# An antibody Fv against a bacterial HTH-like domain: a residue-by-residue case study

The site examined here posed a mixed chemical problem. Apolar leucine, methionine and proline side chains lay beside a row of histidines, with lysines around the edge. A binder had to cover the greasy surface, satisfy the polar groups and respect the positive charge. The target was an HTH-like domain-containing protein from Bacteroidota, possibly one domain of a longer chain. Structures and outcomes alike were computed by a prediction model, and none has been tested by experiment.

Target sequence: MYNNAPPKKLVVMIHLFGIQYSEEVRKAGLKEVVAAAGLSHHLQAELNKGVNLGEYVIVRDPWKSRS

Starting binder, an antibody Fv: VH: QVQLPESGPRLVKPSETLSLTCSVSGESSPSDAYVWTWIRQHPGKGLEWIGNIFPNGDTNYSPSLKTRLTISIDTSKNQFYLRLNSATAADTAVYYCARATPLEDDDDDDQYHVVVWGQGTTVTVSS VL: DIVMTQSPLSLPVTPGEPASISCRSSQSVQDGFGFNALDWYLQKPGQSPQLLIYLASNRVSGVPDRFSGSGSGTYFTLKISRVEAEDVGVYYCMQPLKAPDTFGQGTKVEIK

HC and LC denote the binder's heavy and light chains, each numbered sequentially from its first residue. In the starting model, HC lay mainly over target His41, His42 and Gln44, while LC covered Leu10, Met13 and Leu39. Each trial was compared with the reference, meaning the best design up to that point.

Trial 1. The mutations were HC F54I, HC Y112F and LC G34Y. Phe54 had packed on target His41 and Gln44, Tyr112 on Pro7 and Leu10, and Gly34 had only grazed Tyr2 and Asn3. The triple change probably impairs binding, and by a large margin, so the reference stood. No reliable pose was predicted, leaving no new contacts to describe. One plausible factor was the loss of Phe54's aromatic surface beside His41.

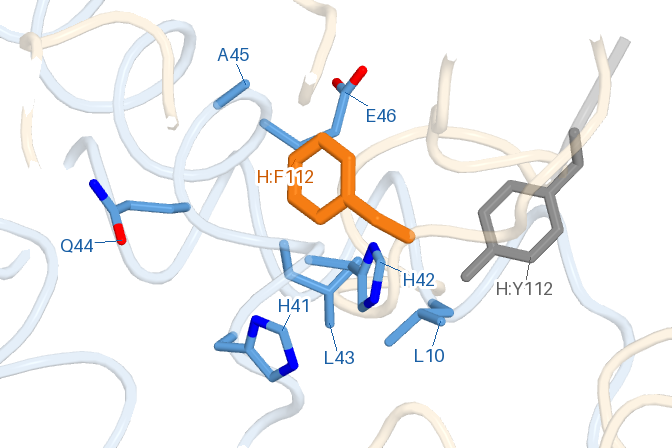
HC Y112F, with the old side chain in gray, the new one in orange and target residues in blue, including Leu10, His42 and Leu43. In every panel, a dashed line is a polar contact in that particular model; a bond that most other predictions lack is treated as absent in the text.

Trial 2. The mutations were HC N52Q, HC N60H and HC A100L. Asn52 had hydrogen-bonded to target His41, and Asn60 to Lys31 and His41; Ala100 had no steady contact. HC N52Q/N60H/A100L on the binder: predicted binding far down vs. the reference, which was kept. The model did not settle on a placement. Losing Asn60's compact amide between two polar partners may have contributed.

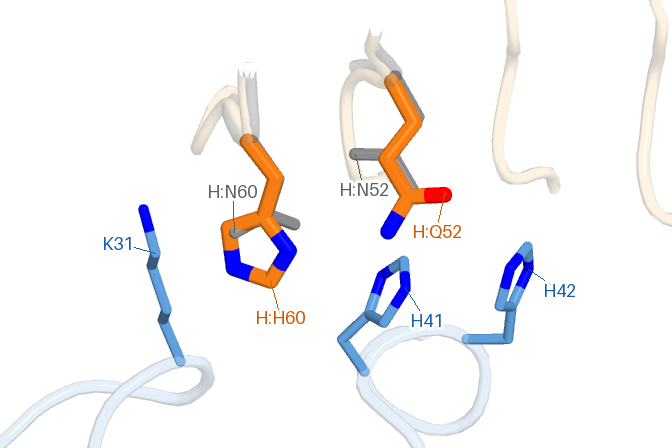
HC N52Q and N60H, laid onto the earlier pose near target Lys31, His41 and His42.

Trial 3. The mutations were HC N60S, LC G34S and LC L97I. Asn60 still bridged target Lys31 and His41, Gly34 lightly touched Tyr2 and Asn3, and Leu97 packed on Leu39 and Ser40. The complex between the target and this variant was predicted to bind less tightly than the reference, which did not change. The pose shifted. Ser60 and Ser34 held no steady contact, while Ile97 paired backbone to backbone with His41. HC Pro55 gained Ala45, HC Asn56 gained Asn48, and HC Asp110 hydrogen-bonded to Leu10's backbone, but the hydrogen bonds from HC Asn52 and Asp58 disappeared, as did LC Asp31's packing on Leu39. Serine's shorter side chain perhaps could not replace the Asn60 amide.

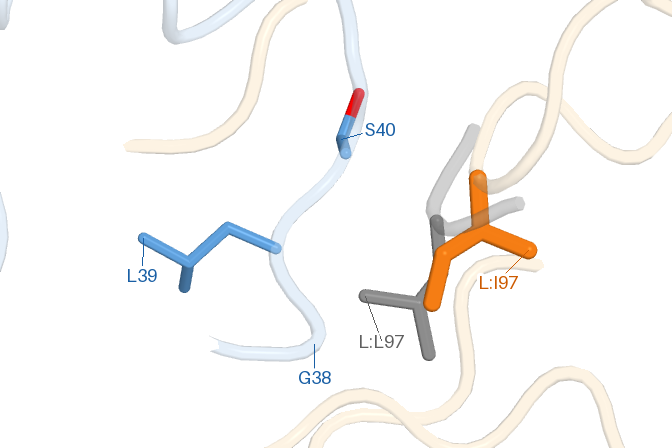
LC L97I, beside target Gly38, Leu39 and Ser40.

Trial 4. The mutations were HC F54L, LC Y54T and LC D101R. HC Phe54 had packed on target His41 and Gln44, LC Tyr54 on Pro7, and LC Asp101 had hydrogen-bonded to His41 and His42. Together, these changes probably impair binding severely; the reference was retained. The prediction gave no dependable pose. Replacing an acid with a positive side chain beside two histidines was a likely liability.

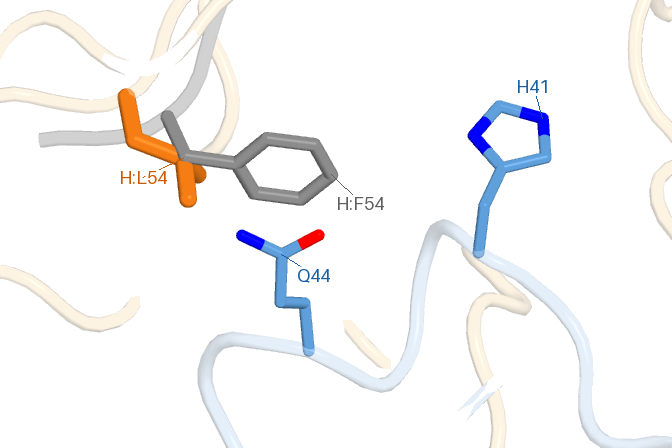
HC F54L, laid onto the earlier pose beside target His41 and Gln44.

Trial 5. The mutations were HC D58H and HC D109S. Asp58 had hydrogen-bonded to target Gln44, and Asp109 had packed on Lys8. HC D58H/D109S on the binder: predicted binding down vs. the reference, which remained in place. In a shifted pose, His58 made only slight contact with Leu30 and Gln44, and Ser109 made none that lasted. HC Phe54 moved from His41 toward Ala45, HC Asp110 reached Val11 and HC Tyr112 reached His42, while HC Asn52 lost His41 and LC Asp31 lost Leu39. Removing negative charge near Lys8 may have been unfavorable.

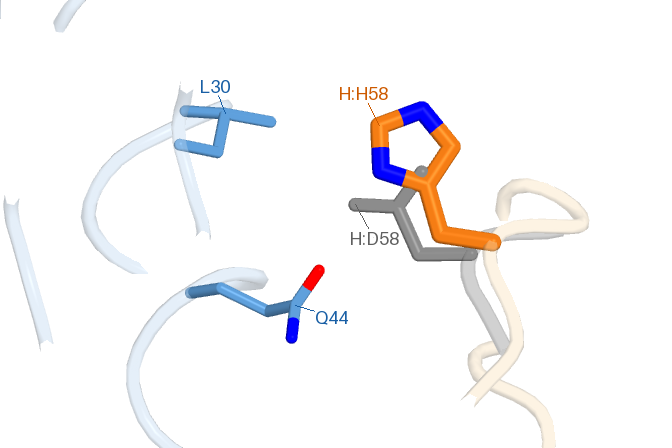
HC D58H, with the old binder laid onto the new pose, near target Leu30 and Gln44.

Trial 6. The mutations were HC L103R and LC A37M. Leu103 had packed on target Val11, and Ala37 had no steady contact. The complex between the target and this variant was predicted to bind more tightly than the reference, so both mutations were carried forward. Arg103 still packed on Val11, and Met37 brushed Ser40. LC Phe35 gained Lys8 but lost Ala5, and LC Tyr54 and Leu55 lost Pro7. These contacts did not clearly explain the gain.

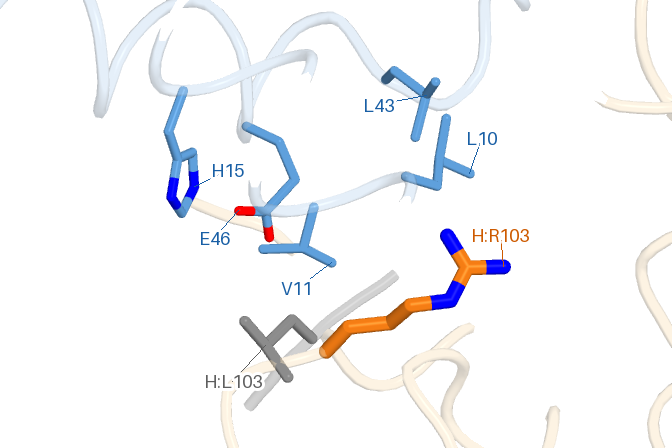
HC L103R, near target Val11, Leu43 and Glu46.

Trial 7. The mutations were HC D58S, LC F35E and LC L97K. Asp58 now barely met target Gln44. Phe35 packed on Lys8, Lys9, Leu10 and Met13; Leu97 packed on Leu39 and Ser40 and paired through its backbone with His41. The combination probably impairs binding greatly, and the reference was unchanged. No placement could be trusted. Putting a charged Glu35 against Leu10 and Met13 was a plausible cost.

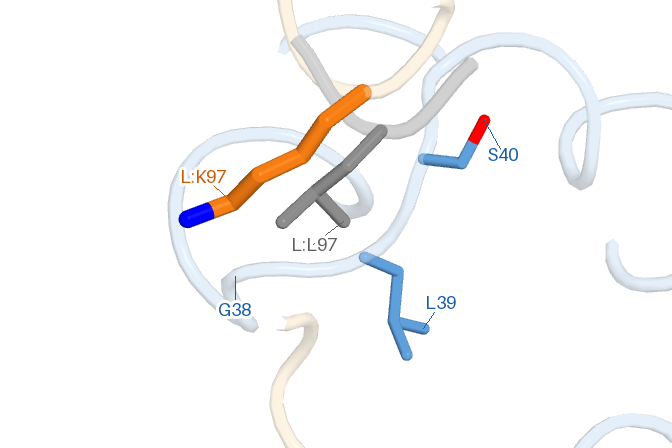
LC L97K, beside target Gly38, Leu39 and Ser40.

Trial 8. The mutations were HC S31N, LC F35L and LC D101I. Ser31 had no steady contact, Phe35 covered target Lys8, Lys9, Leu10 and Met13, and Asp101 hydrogen-bonded to His41 and His42. HC S31N/LC F35L/LC D101I on the binder: predicted binding far down vs. the reference, which stayed. The new interface was not resolved with confidence. Ile101 could not supply the side-chain hydrogen bonds that Asp101 had made, a probable part of the loss.

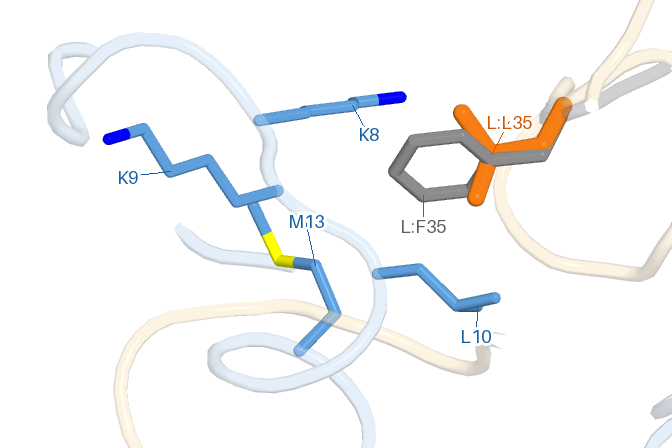
LC F35L, laid onto the earlier pose over target Lys8, Lys9, Leu10 and Met13.

Trial 9. The mutations were HC D58R, HC E104I and LC L97I. Asp58 had only grazed target Gln44 and Glu104 had touched nothing steadily, whereas Leu97 packed on Leu39 and Ser40 and paired with His41's backbone. The complex between the target and this variant was predicted to bind much less tightly than the reference, which was kept. The model offered no firm pose, and the earlier contacts did not show which change mattered.

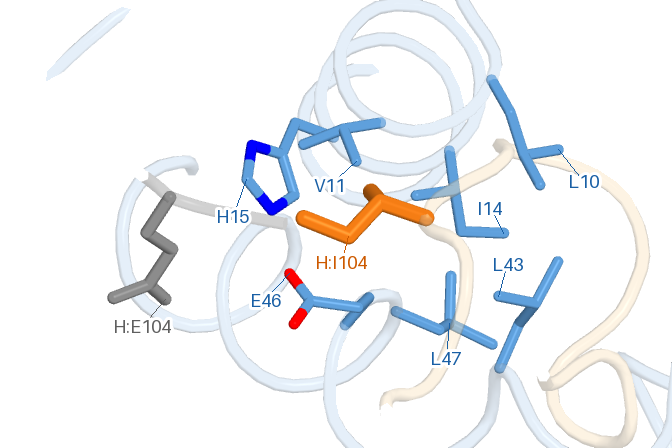
HC E104I, laid onto the earlier pose near target residues including Val11, Leu43 and Leu47.

Trial 10. The mutations were HC F54V, LC F33K and LC P96N. HC Phe54 packed on target His42 and Gln44. LC Phe33 packed on Met13, Ile14, Phe17 and Leu39, with a backbone hydrogen bond to Lys8; LC Pro96 made one to Ser40. The three changes probably impair binding heavily, and the reference held. No usable pose emerged. A charged Lys33 was likely a poor substitute for an aromatic ring on so apolar a surface.

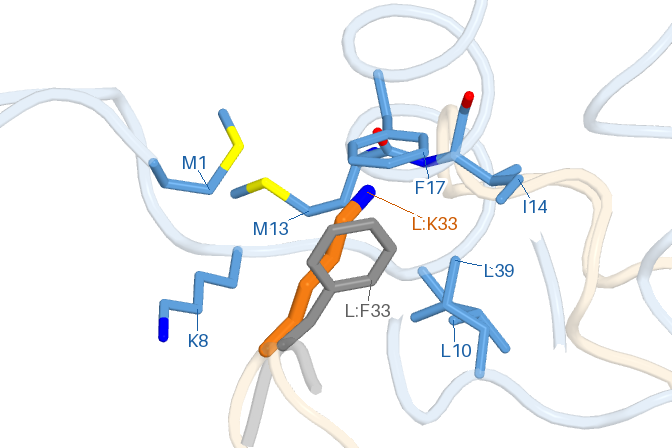
LC F33K, laid onto the earlier pose near target Met13, Ile14, Phe17 and Leu39.

Trial 11. The mutations were HC A33S, HC D110G and LC G32S. Ala33 had lightly touched target Ala45, Glu46 and Lys49, Asp110 had no steady contact, and Gly32 paired backbone to backbone with Gly38. HC A33S/D110G with LC G32S on the binder: predicted binding up vs. the reference, and all three were carried forward. Ser33 hydrogen-bonded to Glu46 and Lys49. Ser32 kept the Gly38 pairing and added a side-chain hydrogen bond to Ala37's backbone, while HC Asp32 formed a salt bridge with Lys49. The two small hydroxyls probably helped by adding polar contacts.

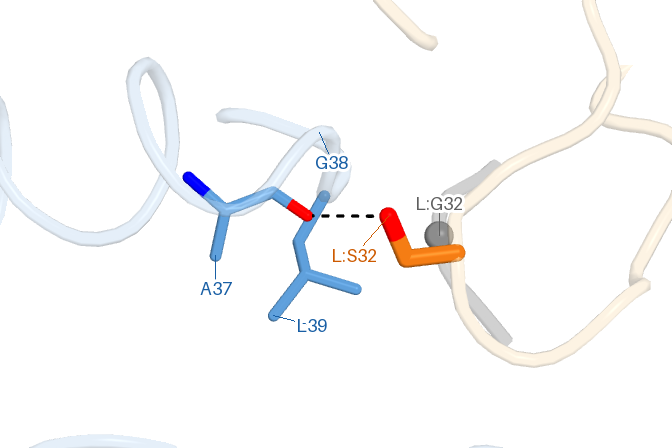
LC G32S, beside target Ala37, Gly38 and Leu39.

Trial 12. The mutations were HC D32R, LC F33W and LC F35Y. Asp32 held the salt bridge to target Lys49. Phe33 packed on Leu10, Met13, Ile14, Phe17 and Leu39, with its backbone bonded to Lys8, and Phe35 lay over Lys8, Lys9, Leu10 and Met13. The complex between the target and this variant was predicted to bind more tightly than the reference, and the mutations were adopted. The pose shifted. Arg32 had no steady contact, and Ser33's hydrogen bonds were lost, as was HC Trp49's packing on His41. Trp33 packed on Leu10 and Met13 and hydrogen-bonded to Pro7's backbone; Tyr35 packed on Pro6 and Leu10. HC Phe54 gained Ala45, and HC Tyr112 gained His42 and Leu43. Larger or more polar aromatics may have suited this mixed surface, though no single mutation was isolated.

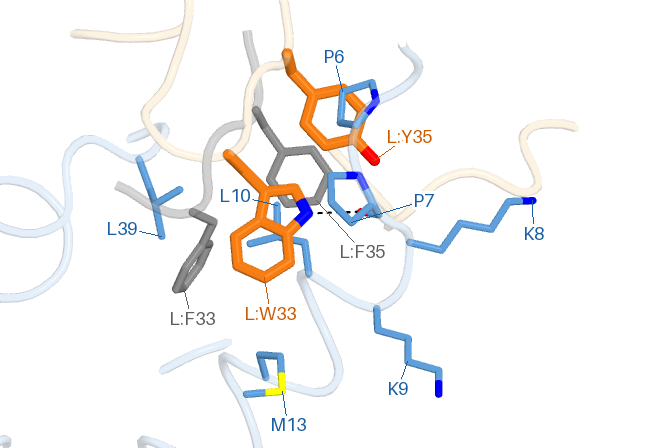
LC F33W and F35Y, near target Pro6, Pro7, Leu10 and Met13.

Trial 13. The mutations were HC S33A, LC S32A and LC Y35F. Ser33 barely reached target Ala45 and Lys49, Ser32 hydrogen-bonded to the backbones of Ala37 and Gly38, and Tyr35 packed on Pro6 and Leu10. This set probably impairs binding, so the reference was retained. Ala33 kept the same faint contacts, Ala32 kept only its backbone pairing and packing with Gly38, and Phe35 packed on Lys8 and Leu10. LC Trp33 gained Leu39, but HC Asn60 lost its hydrogen bond to Gln44. The missing Ser32 hydroxyl was a reasonable suspect.

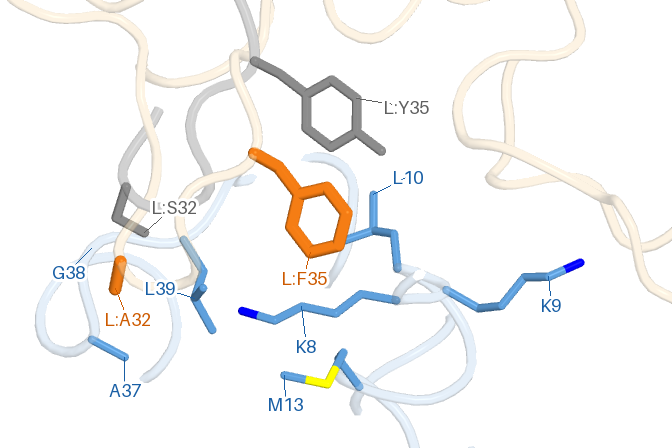
LC S32A and Y35F, near target Lys8, Leu10, Ala37 and Gly38.

Trial 14. The mutations were HC S33W, HC F54S and HC G110V. Ser33 lightly touched target Ala45 and Lys49, Phe54 packed on His42, Gln44 and Ala45, and Gly110 grazed Val11 and Leu43. HC S33W/F54S/G110V on the binder: predicted binding far down vs. the reference, which did not move. The pose was too uncertain to read. Small, polar Ser54 could hardly have replaced the broad surface of Phe54.

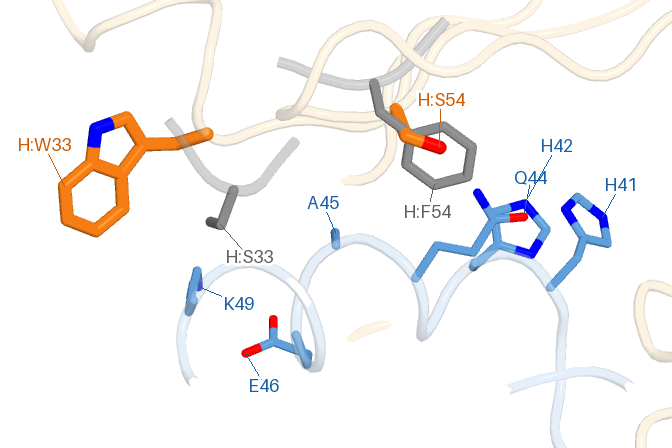
HC S33W and F54S, laid onto the earlier pose near target His42, Gln44, Ala45 and Lys49.

Trial 15. The mutations were HC S31D, HC W36D and HC R103L. None of the three original residues had a steady target contact. The complex between the target and this variant was predicted to bind more tightly than the reference, and all three were carried forward, returning position 103 to Leu. Asp31 made a backbone hydrogen bond to target Lys49, while Asp36 and Leu103 remained without steady contact. HC Ser33 hydrogen-bonded to Lys49, HC Asp106 bonded through its backbone to Lys8, and HC Gln111 packed on Leu10. Negative charge at Asp31, near Lys49, may have helped.

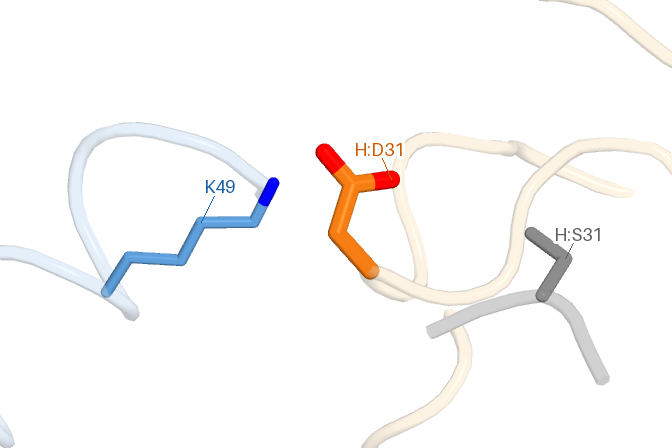
HC S31D, with the old binder laid onto the new pose, beside target Lys49.

Trial 16. The mutations were HC D105Y, LC Y35R and LC P96F. Asp105 had no steady contact, Tyr35 packed on target Pro6, and Pro96 made backbone hydrogen bonds to Ser40 and His42. Together they probably impair binding greatly, and the reference stood. Tyr105 still touched nothing steadily, Arg35 only skimmed Leu10 and Leu43, and Phe96 packed on His42 while keeping its backbone bond to Ser40. LC Met37 gained Ser40 and LC Asp101 bonded to His42, but HC Asn52 lost His41, Asp106 lost Lys8 and Gln111 lost Leu10. A positive Arg35 was probably ill-suited to this apolar, lysine-edged patch.

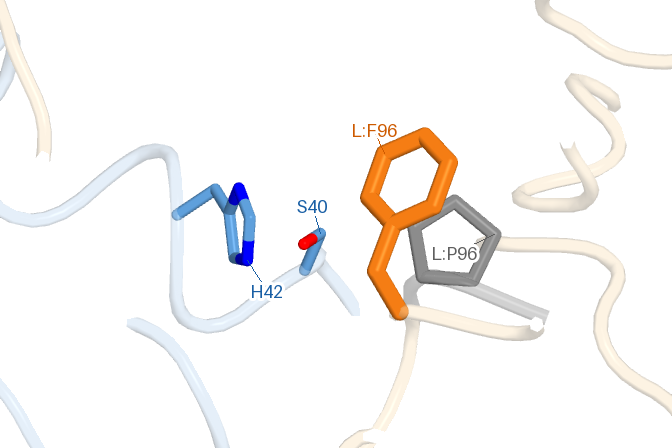
LC P96F, beside target Ser40 and His42.

Trial 17. The mutations were HC D31W and LC D101T. Asp31 made its backbone hydrogen bond to target Lys49, and Asp101 hydrogen-bonded to His41. HC D31W/LC D101T on the binder: predicted binding far down vs. the reference, which was kept. No convincing pose was obtained. Both mutations removed an acid near potentially positive target residues, a likely disadvantage.

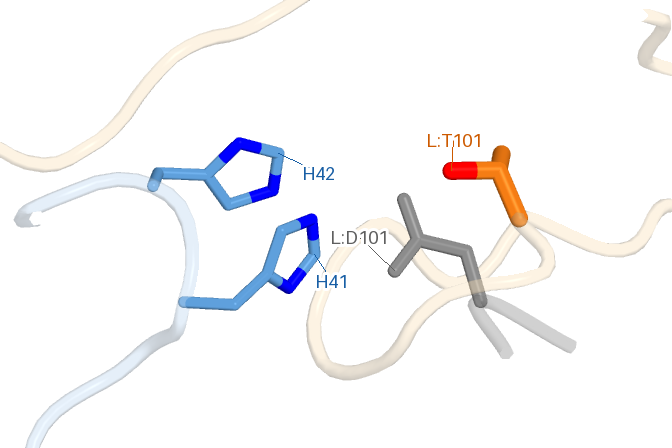
LC D101T, beside target His41 and His42.

Trial 18. The mutations were HC S33Y, HC N52Q and LC L97D. Ser33 hydrogen-bonded to target Glu46 and Lys49, Asn52 to His41, and Leu97 packed on Leu39 while pairing with His41's backbone. The complex between the target and this variant was predicted to bind less tightly than the reference, which was unchanged. Tyr33 packed on Ala45 and Lys49, Gln52 bonded to His42 instead, and Asp97 barely met Leu39, Ser40 and His41. LC Ala99 gained a backbone bond to His41 and LC Asp101 a bond to His42, but HC Asp31 lost Lys49, HC Val35 lost His42 and LC Asp31 lost Leu39. A charged Asp97 was probably a poor match for Leu39.

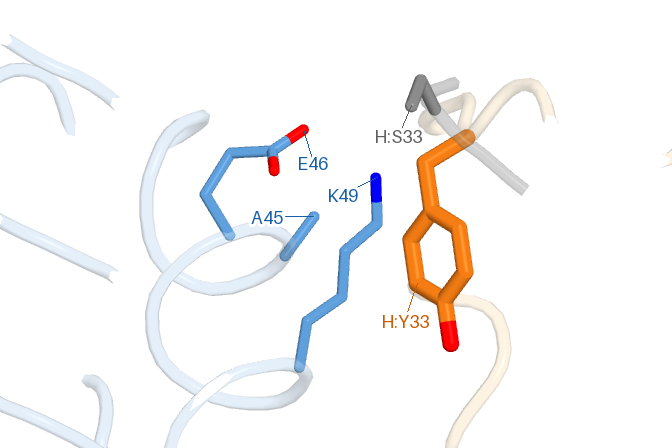
HC S33Y, near target Ala45, Glu46 and Lys49.

The best design overall was the one from Trial 15, predicted to bind far better than the start. It carried HC S31D, D32R, A33S, W36D and D110G, and LC G32S, F33W, F35Y and A37M.

Final binder: VH: QVQLPESGPRLVKPSETLSLTCSVSGESSPDRSYVDTWIRQHPGKGLEWIGNIFPNGDTNYSPSLKTRLTISIDTSKNQFYLRLNSATAADTAVYYCARATPLEDDDDDGQYHVVVWGQGTTVTVSS VL: DIVMTQSPLSLPVTPGEPASISCRSSQSVQDSWGYNMLDWYLQKPGQSPQLLIYLASNRVSGVPDRFSGSGSGTYFTLKISRVEAEDVGVYYCMQPLKAPDTFGQGTKVEIK

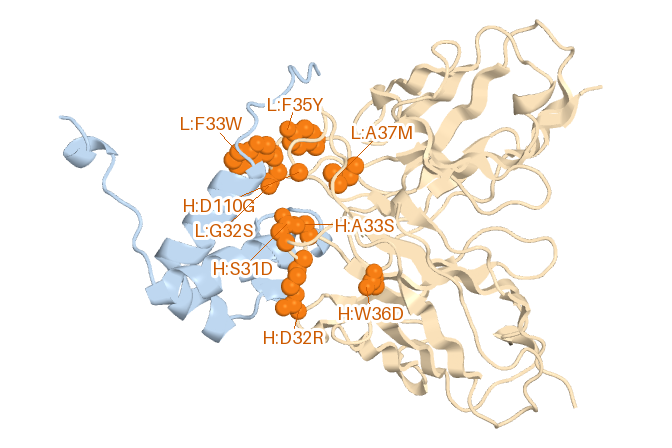
The whole final complex, with the target in pale blue, the binder in pale orange and the side chains that differ from the start as orange spheres.

What this target wanted, so far as the predictions showed, was an aromatic LC surface framed by precise polar contacts. At LC 33 and 35 they favored Trp and Tyr over Leu10, Met13 and Pro6, and disfavored sets that brought charge there. LC 97 favored Leu: every set with Ile, Lys or Asp fared worse. HC 54 favored Phe over Ile, Leu, Val or Ser.

Around this core, the predictions favored small Ser at HC 33, near Glu46 and Lys49, and at LC 32, near Ala37 and Gly38. They favored Asn at HC 52 and 60, and acids at HC 31 and LC 101, facing Lys49 and the histidines. LC Pro96 was also best left alone. HC 103 appeared tolerant, since sets introducing Arg and then restoring Leu both improved the prediction. The gain with HC D32R, despite a lost salt bridge, remained unexplained. Because every trial combined mutations, these are preferences, not isolated effects.